A minibinder against the sulfurtransferase FdhD

The target, Pseudomonas formate dehydrogenase accessory sulfurtransferase FdhD (possibly one domain of it): GLFDALAQALPPAEHLQGLRERIEQAQHMARSSGALHAALYFDEQGEVRLCQEDIGRHNALDKLIGALLQAGIDGSQGFTVVTSRCSLELIHKAVRARLGTLVSLSAPTALTVQWANKHRLNLIHVPHRSAPRIYSPV

The starting 86-residue binder: SEEEDAEKEAIVEKFFAIFHKLDDANLTFEQYADVLTYEVGQVATKKMKEFAYLVVKDQVEDWFDDDDEDAKQAYFKYLKNFVDSS

Folding the sequences together gives this model.
């Protein structure tokens, strides 16, 4: 069914190095105002392939999911980054879109971690000044 | 349990739909709170009301993240007490 659990290997640690700078560069190339939320897709080689921006955080992710479909990219490979707060709704959208790994720049809540684990969505937080933390799988 | 998981999924879907419907209506926070409290009250069991409270809190913080922090915290306290007393 639509909610079948996805199992993806975690991205290699080197694909998460310098992630904030790579996000900034991708948004700069899109000529963003700097006030927009972004959702980005990084492929299996750790390279950014898509960067979608919107004033609304949910819209940015919806745009990314649409762009993945239009490009024929399998979102269960690679990883998706959101620059906004990692809300339950964003987790739910990622699960329904069959994304394999979601990377958040903000700490997830206990509720979002429980939901990601239940649906076998990899969930990683990349803090500003410390090592990435894996919240799913646990 | 599978039944419990199905109940939680239904609650999540219900409250997401409510939030999107209310956003289309351009309601104030207080109007949202009234509708959300009523809908939490309709959840069948106290255990599932407790889960619904967590979903509502997450949604309110998501959709109203930049203002009325005192009002949001007062509402969360009110809703928690509402659930605890049910």
């Amino acid at each position: 069914g639509l909610f079948d659990a996805l199992a993806q290997a975690l991205p290699p640690a080197e694909h998460l190095q310098g992630l904030r700078e790579r996000i900034e560069q991708a948004q700069h190339m899109a000529r963003s105002s700097g006030a927009l939320h972004a959702a980005l897709y990084f492929d299996e080689q750790g390279e950014v392939r898509l960067c979608q921006e919107d004033i609304g955080r949910h819209n940015a992710l919806d745009k990314l999911i649409g762009a993945l479909l239009q490009a024929g990219i399998d979102g269960s490979q690679g990883f998706t980054v959101v620059t906004s707060r990692c809300s339950l709704e964003l987790i739910h959208k990622a699960v329904r879109a069959r994304l394999g790994t979601l990377v958040s720049l903000s700490a997830p809540t206990a509720l979002t971690v429980q939901w990601a684990n239940k649906h076998r969505l990899n969930l990683i937080h990349v803090p500003h000044r410390s090592a990435p933390r894996i919240y799913s799988p646990v | 349990s599978e039944e419990e998981d199905a109940e939680k999924e239904a609650i999540v879907e219900k409250f997401f739909a409510i939030f999107h419907k209310l956003d289309d209506a351009n309601l104030t926070f207080e109007q949202y709170a009234d509708v959300l409290t009523y809908e939490v009250g309709q959840v069948a069991t106290k255990k599932m009301k407790e889960f619904a409270y967590l979903v509502v809190k997450d949604q309110v913080e998501d959709w109203f993240d930049d203002d009325d922090e005192d009002a949001k915290q007062a509402y969360f306290k009110y809703l928690k007490n509402f659930v605890d007393s049910s």

The site comprised the target's helical residues Leu88, Glu89, His92, Arg96, Leu111, Trp115 and Lys118, with loop residues including Phe3, Arg57, Arg85 and Ser87. The binder faced it with helices 1 and 3. All structures, and all gains or losses in binding, were computed rather than measured. Below, edited residues belong to the binder and their contact partners to the target. The parent is the best design at each point.

1. Lys8 to Glu and Glu9 to Leu altered helix 1 residues that grazed Trp115, while Trp63 to Thr removed a helix 3 ring resting on His58. The mutant was predicted to bind better and became the parent. Glu8 packed on Trp115 and formed a salt bridge with Lys118, plausibly suiting that positive neighbour better than lysine had. Leu9 made only light contact and Thr63 nothing steady.

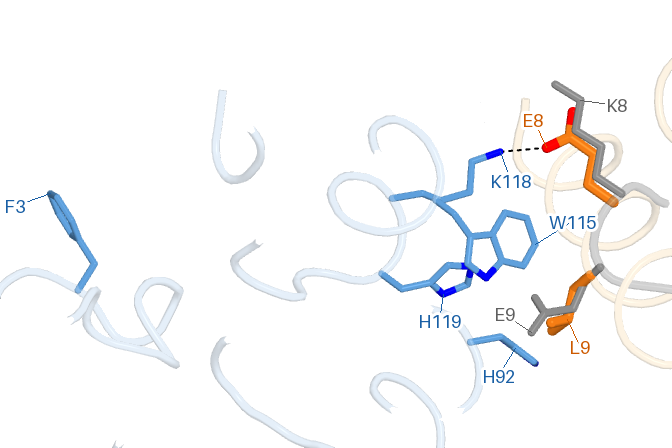
Glu9 to Leu and Lys8 to Glu near the target's Trp115 and Lys118, with old side chains gray, new ones orange and target residues blue. Each close-up shows one of several predicted models, with close polar atoms joined by dashes; the description keeps to bonds found in a majority of the models.

2. Asp5 to Asn, Glu8 to Trp and Glu13 to Asp all changed acids on helix 1. The first two had paired with Lys118, and Glu13 with Arg96 and His92. Computed binding fell sharply, leaving no reliable pose. Losing two charges and shortening the third acid probably disrupted the salt bridges.

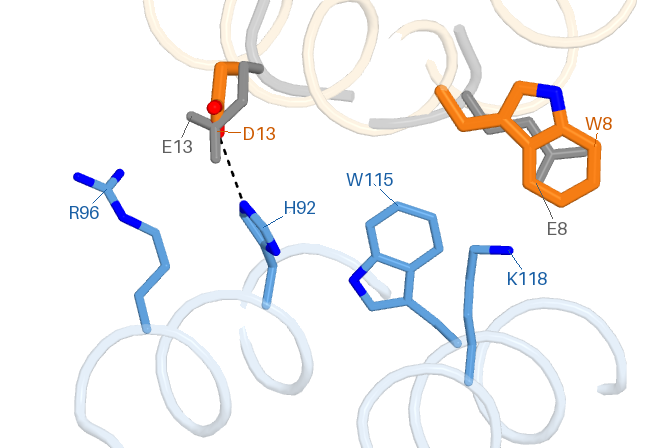
Glu13 to Asp and Glu8 to Trp with the target's His92, Arg96, Trp115 and Lys118.

3. Glu7 to Met changed a helix 1 residue without steady contacts. Asp62 to Asn neutralised a helix 3 acid that bridged Arg57 and Arg85 but lay near Glu89. The pair came out ahead in the prediction and was carried forward. Met7 stayed clear of the target, while Asn62 kept a backbone hydrogen bond to Arg57 and packing on Ser87. Relief of repulsion from Glu89 may have outweighed the lost bridges.

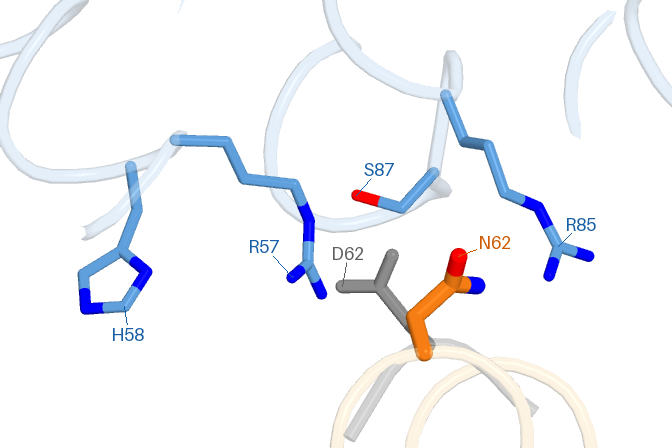
Asp62 to Asn among the target's Arg57, His58, Arg85 and Ser87.

4. Val12 to Ile and Phe16 to Glu altered the middle of helix 1, where valine packed on His92 and Trp115, and phenylalanine on Leu88 and Glu89. By the model, this mutant was far less likely to bind, and its placement was uncertain. An acid beside Glu89 was a likely cause, though the larger Ile12 could have contributed.

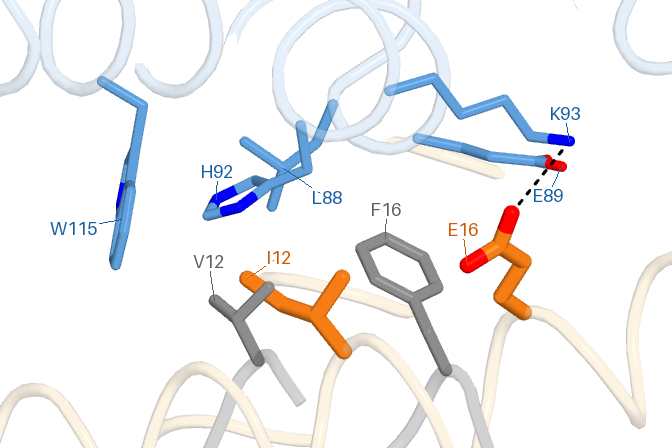
Phe16 to Glu and Val12 to Ile near the target's Leu88, Glu89, His92 and Trp115.

5. Asp5 to Pro removed a partner of Lys118, and Asn62 to Arg replaced the residue against Arg57 and Ser87. The edits were predicted to be severely damaging, and no dependable complex emerged. Proline cannot form a salt bridge, and Arg62 would bring positive charge toward the target's arginines.

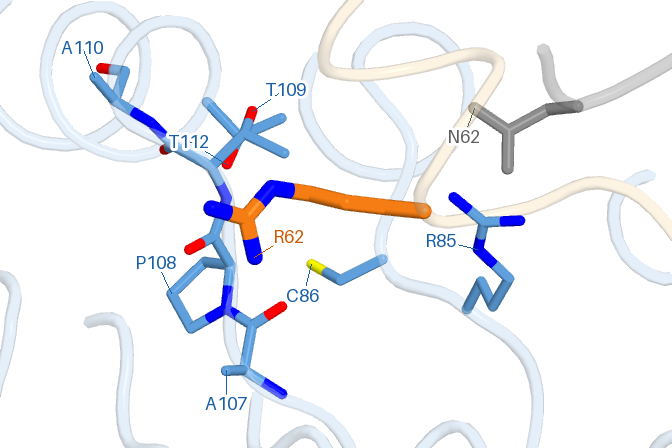
Asn62 to Arg, laid onto the parent's pose, near the target's Arg85, Cys86 and Thr109.

6. Glu61 to Gln changed a helix 3 residue that brushed Arg85, and Asn62 to Ser shortened its neighbour, which touched Arg57 and Ser87. Computed binding went down. Gln61 gained a backbone hydrogen bond to Arg85, but Ser62 only skimmed the loops, perhaps being too small to fill the space.

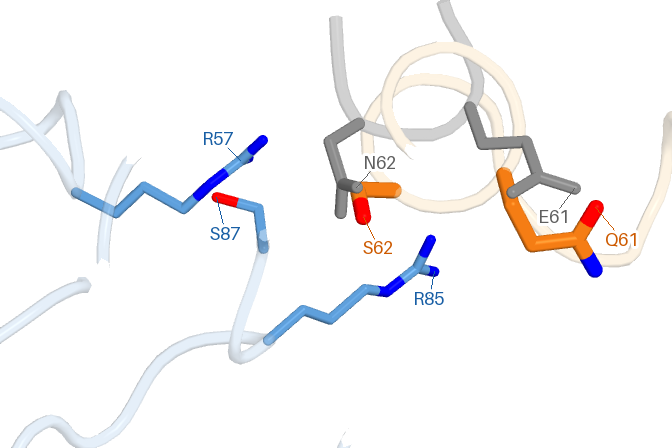
Asn62 to Ser and Glu61 to Gln beside the target's Arg57, Arg85 and Ser87.

7. Asp5 to Leu and Glu8 to Arg replaced both acids paired with Lys118. The mutant came out far behind in the prediction, without a trustworthy pose. The target's lysine presumably faced a like charge where it had had two opposite ones.

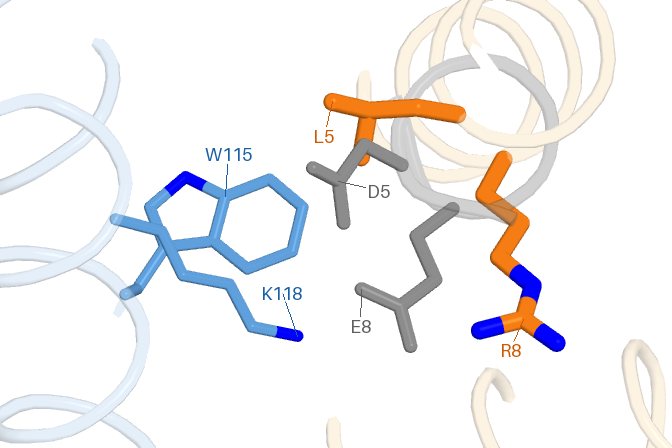
Asp5 to Leu and Glu8 to Arg with the target's Trp115 and Lys118.

8. Leu9 to Glu and Asn62 to Asp restored starting residues, replacing side chains that packed on Trp115 and Ser87 respectively. The mutant was predicted to bind worse. Glu9 still packed on Trp115, and Asp62 regained salt bridges with Arg57 and Arg85 but lacked the backbone hydrogen bond. Those bridges apparently did not offset the cost of one or both acids.

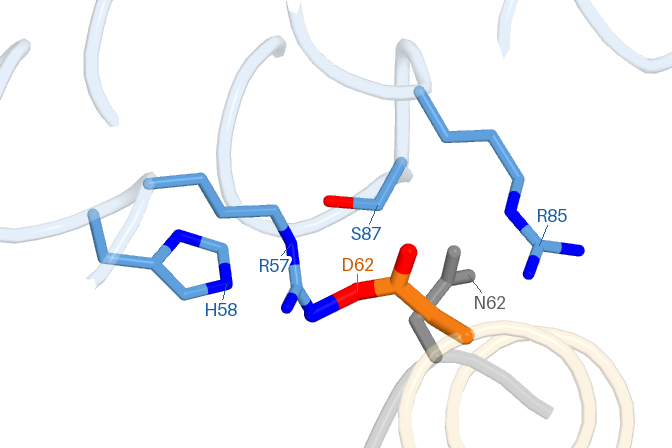
Asn62 to Asp among the target's Arg57, His58, Arg85 and Ser87.

9. Asp5 to Trp and His20 to Asn acted at opposite ends of helix 1, on the partners of Lys118 and Glu89. Computed binding dropped steeply, and the model could not place the binder with confidence. Losing the salt bridge, the histidine's hydrogen bond or both may have been responsible.

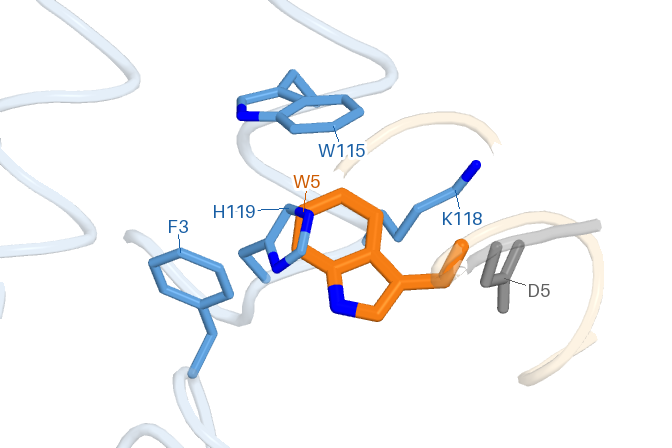
Asp5 to Trp, laid onto the parent's pose, near the target's Phe3, Trp115, Lys118 and His119.

10. Phe16 to Arg and Asp58 to Asn changed two residues packed on Leu88; Asp58, on helix 3, also hydrogen-bonded to its backbone. The mutant was predicted to bind far worse and had no convincing pose. Arginine probably suited the nonpolar leucine poorly despite nearby Glu89, and an amide may accept a backbone hydrogen bond less well than a carboxylate.

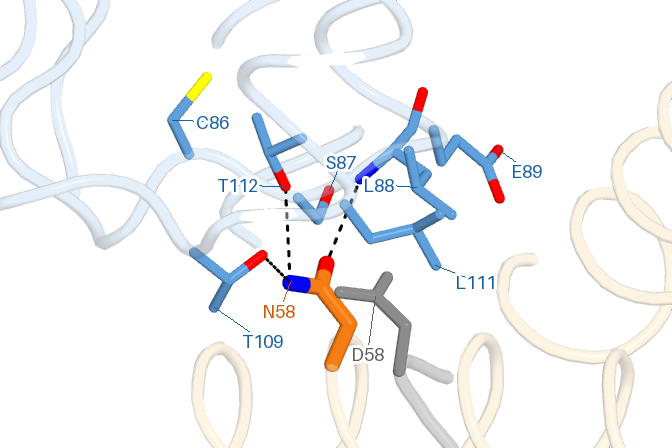
Asp58 to Asn near the target's Ser87, Leu88, Glu89 and Thr109.

11. Phe16 to Ile shrank the side chain on Leu88 and Glu89, and Gln59 to Met changed a helix 3 residue that grazed Glu89. Computed binding went up greatly, making this the parent. Ile16 packed on Glu89 and His92, the binder's Val12 now reached Leu88, and Met59 had no steady contact. A smaller hydrophobic residue may have let helix 1 seat better, although neither edit was tested alone.

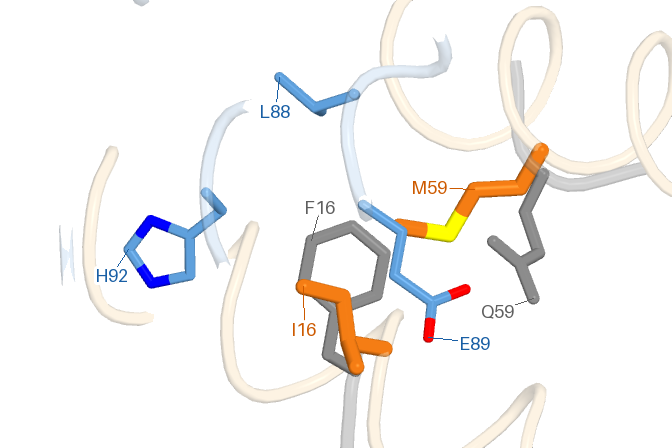
Phe16 to Ile and Gln59 to Met with the target's Leu88, Glu89 and His92.

12. Glu8 to Leu, Ile16 to Lys and Asn62 to Tyr altered contacts with Lys118, His92 and Ser87 respectively. The model rated this mutant much less likely to bind and found no reliable arrangement. As with glutamate and arginine, a charge at position 16 may have been costly, but a salt bridge was sacrificed too.

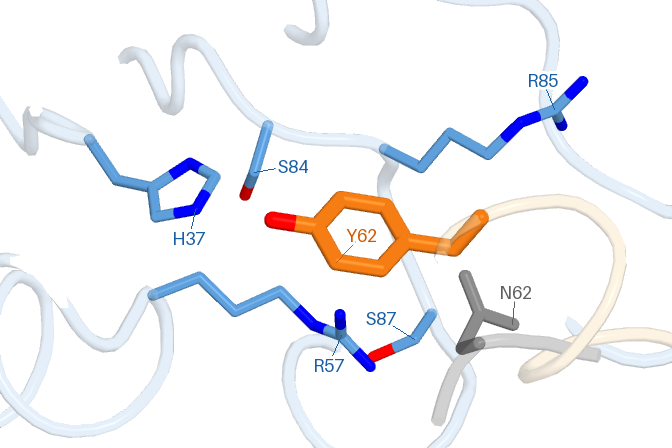
Asn62 to Tyr near the target's His37, Arg57, Arg85 and Ser87.

13. Ile18 to Leu on helix 1 and Glu50 to Asn on helix 3 changed residues without steady target contacts. Both were predicted to be tolerated, with no clear gain, and the parent stood. The replacements likewise stayed off the interface.

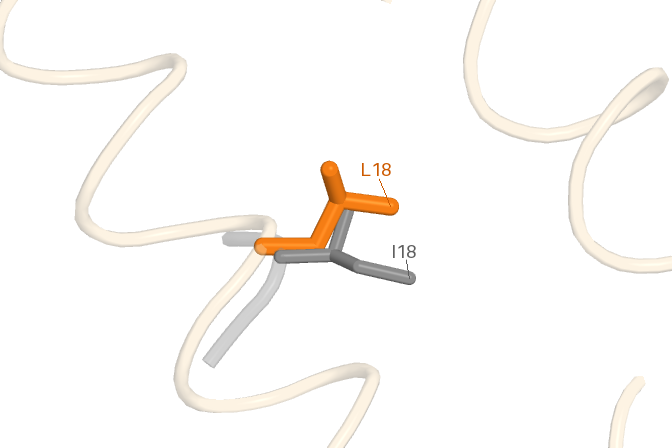
Ile18 to Leu, with no target residue close enough to draw.

14. Leu9 to Asn, Val12 to Tyr and Phe51 to Leu reworked the hydrophobic contacts. Leu9 had touched Phe3, Val12 sat among Leu88, His92 and Trp115, and Phe51 on helix 3 lay against Trp115. The combination was predicted to be highly damaging, leaving the pose unresolved. Tyrosine was probably too large for valine's niche, while the other edits reduced nonpolar surface.

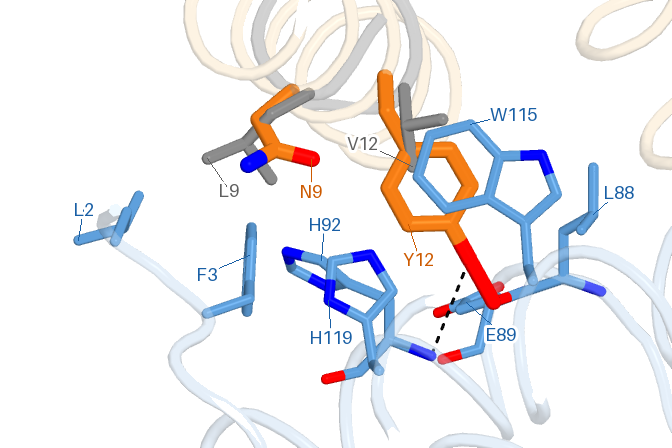
Val12 to Tyr and Leu9 to Asn near the target's Phe3, Leu88, His92 and Trp115.

15. Asp5 to Met, Glu13 to Gln and Asn62 to Tyr replaced the partners of Lys118, Arg96 and Ser87 respectively. Computed binding went far down. Tyr62 kept the backbone hydrogen bond and packed on Arg57, Arg85 and Ser87, but Met5 and Gln13 made only glancing contacts. The extra packing seemingly could not replace two salt bridges and the hydrogen bond to His92.

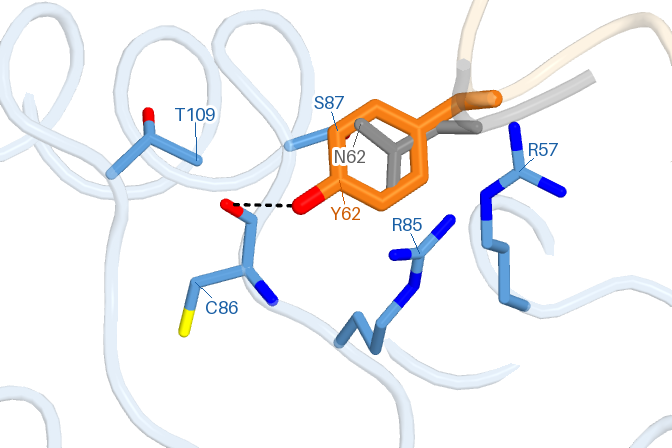
Asn62 to Tyr with the target's Arg57, Arg85, Cys86, Ser87 and Thr109.

16. Val12 to Tyr and Phe51 to Trp enlarged two residues packed on Trp115, while Asp23 to Gln changed a helix 1 position without steady contacts. The mutant fell far behind in the prediction and could not be placed reliably. Crowding around Trp115 was the likely reason.

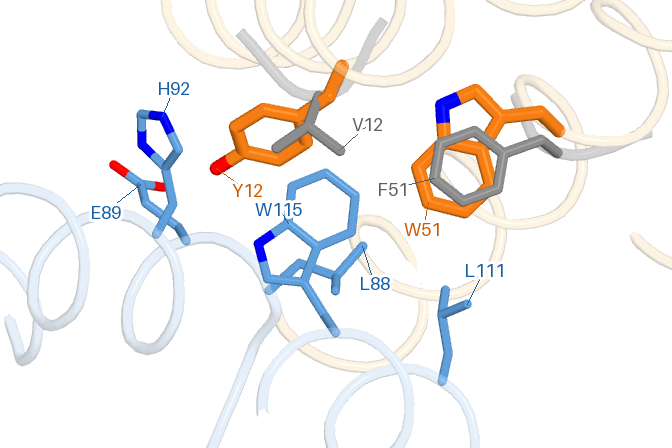
Val12 to Tyr and Phe51 to Trp near the target's Leu88, His92, Leu111 and Trp115.

17. Glu2 to Lys on helix 1 and Gln42 to Lys on helix 2 added positive charge at positions lacking steady contacts. Computed binding was essentially unchanged, and the parent was retained. Neither lysine engaged the target.

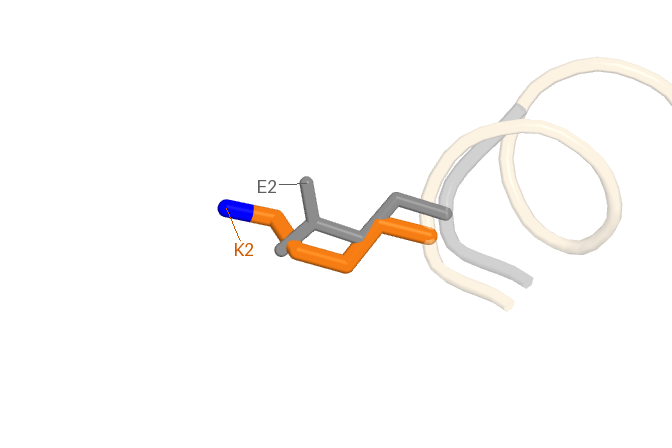
Glu2 to Lys, with no target residue near enough to show.

18. Ala6 to Glu on helix 1 and Tyr75 to Phe on helix 4 also changed residues with no lasting hold on the target. The mutant came out level in the prediction and was not adopted. Neither new side chain found a steady partner.

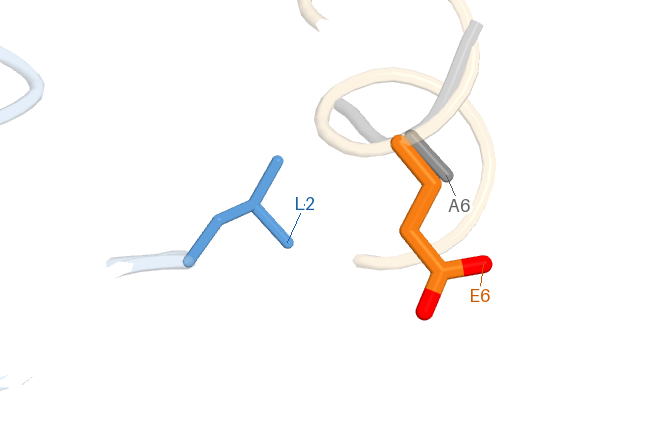
Ala6 to Glu near the target's Leu2.

The best design was mutant 11, predicted to bind far better than the start through a confidently modelled interface. It carried Glu7 to Met, Lys8 to Glu, Glu9 to Leu, Phe16 to Ile, Gln59 to Met, Asp62 to Asn and Trp63 to Thr.

Its sequence: SEEEDAMELAIVEKFIAIFHKLDDANLTFEQYADVLTYEVGQVATKKMKEFAYLVVKDMVENTFDDDDEDAKQAYFKYLKNFVDSS

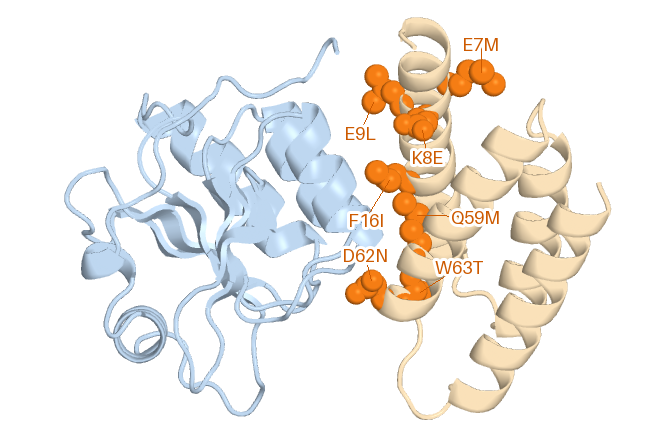
The final complex, with the target pale blue, the binder pale orange and side chains that differ from the start as orange spheres.

The predictions favored compact hydrophobic residues at the centre of helix 1, with the binder's Val12 and Ile16 covering the target's Leu88, Glu89, His92 and Trp115. The binder's Leu9, Phe51 and Val55 extended that patch onto Phe3, Trp115 and Leu88 respectively. Around it, the favored design placed acids at 5 and 8 for the target's Lys118, glutamate at 13 for Arg96 and His92, and histidine at 20 for Glu89. On helix 3, it used aspartate at 58 for the backbone of Leu88 and a neutral asparagine at 62 against Arg57 and Ser87.

Because edits always came in groups, these individual preferences remained inferences. The predictions went against mutants with a charge at binder position 16, tyrosine at 12, a replacement for Asn62, or loss of the acids facing the target's Lys118 and Arg96.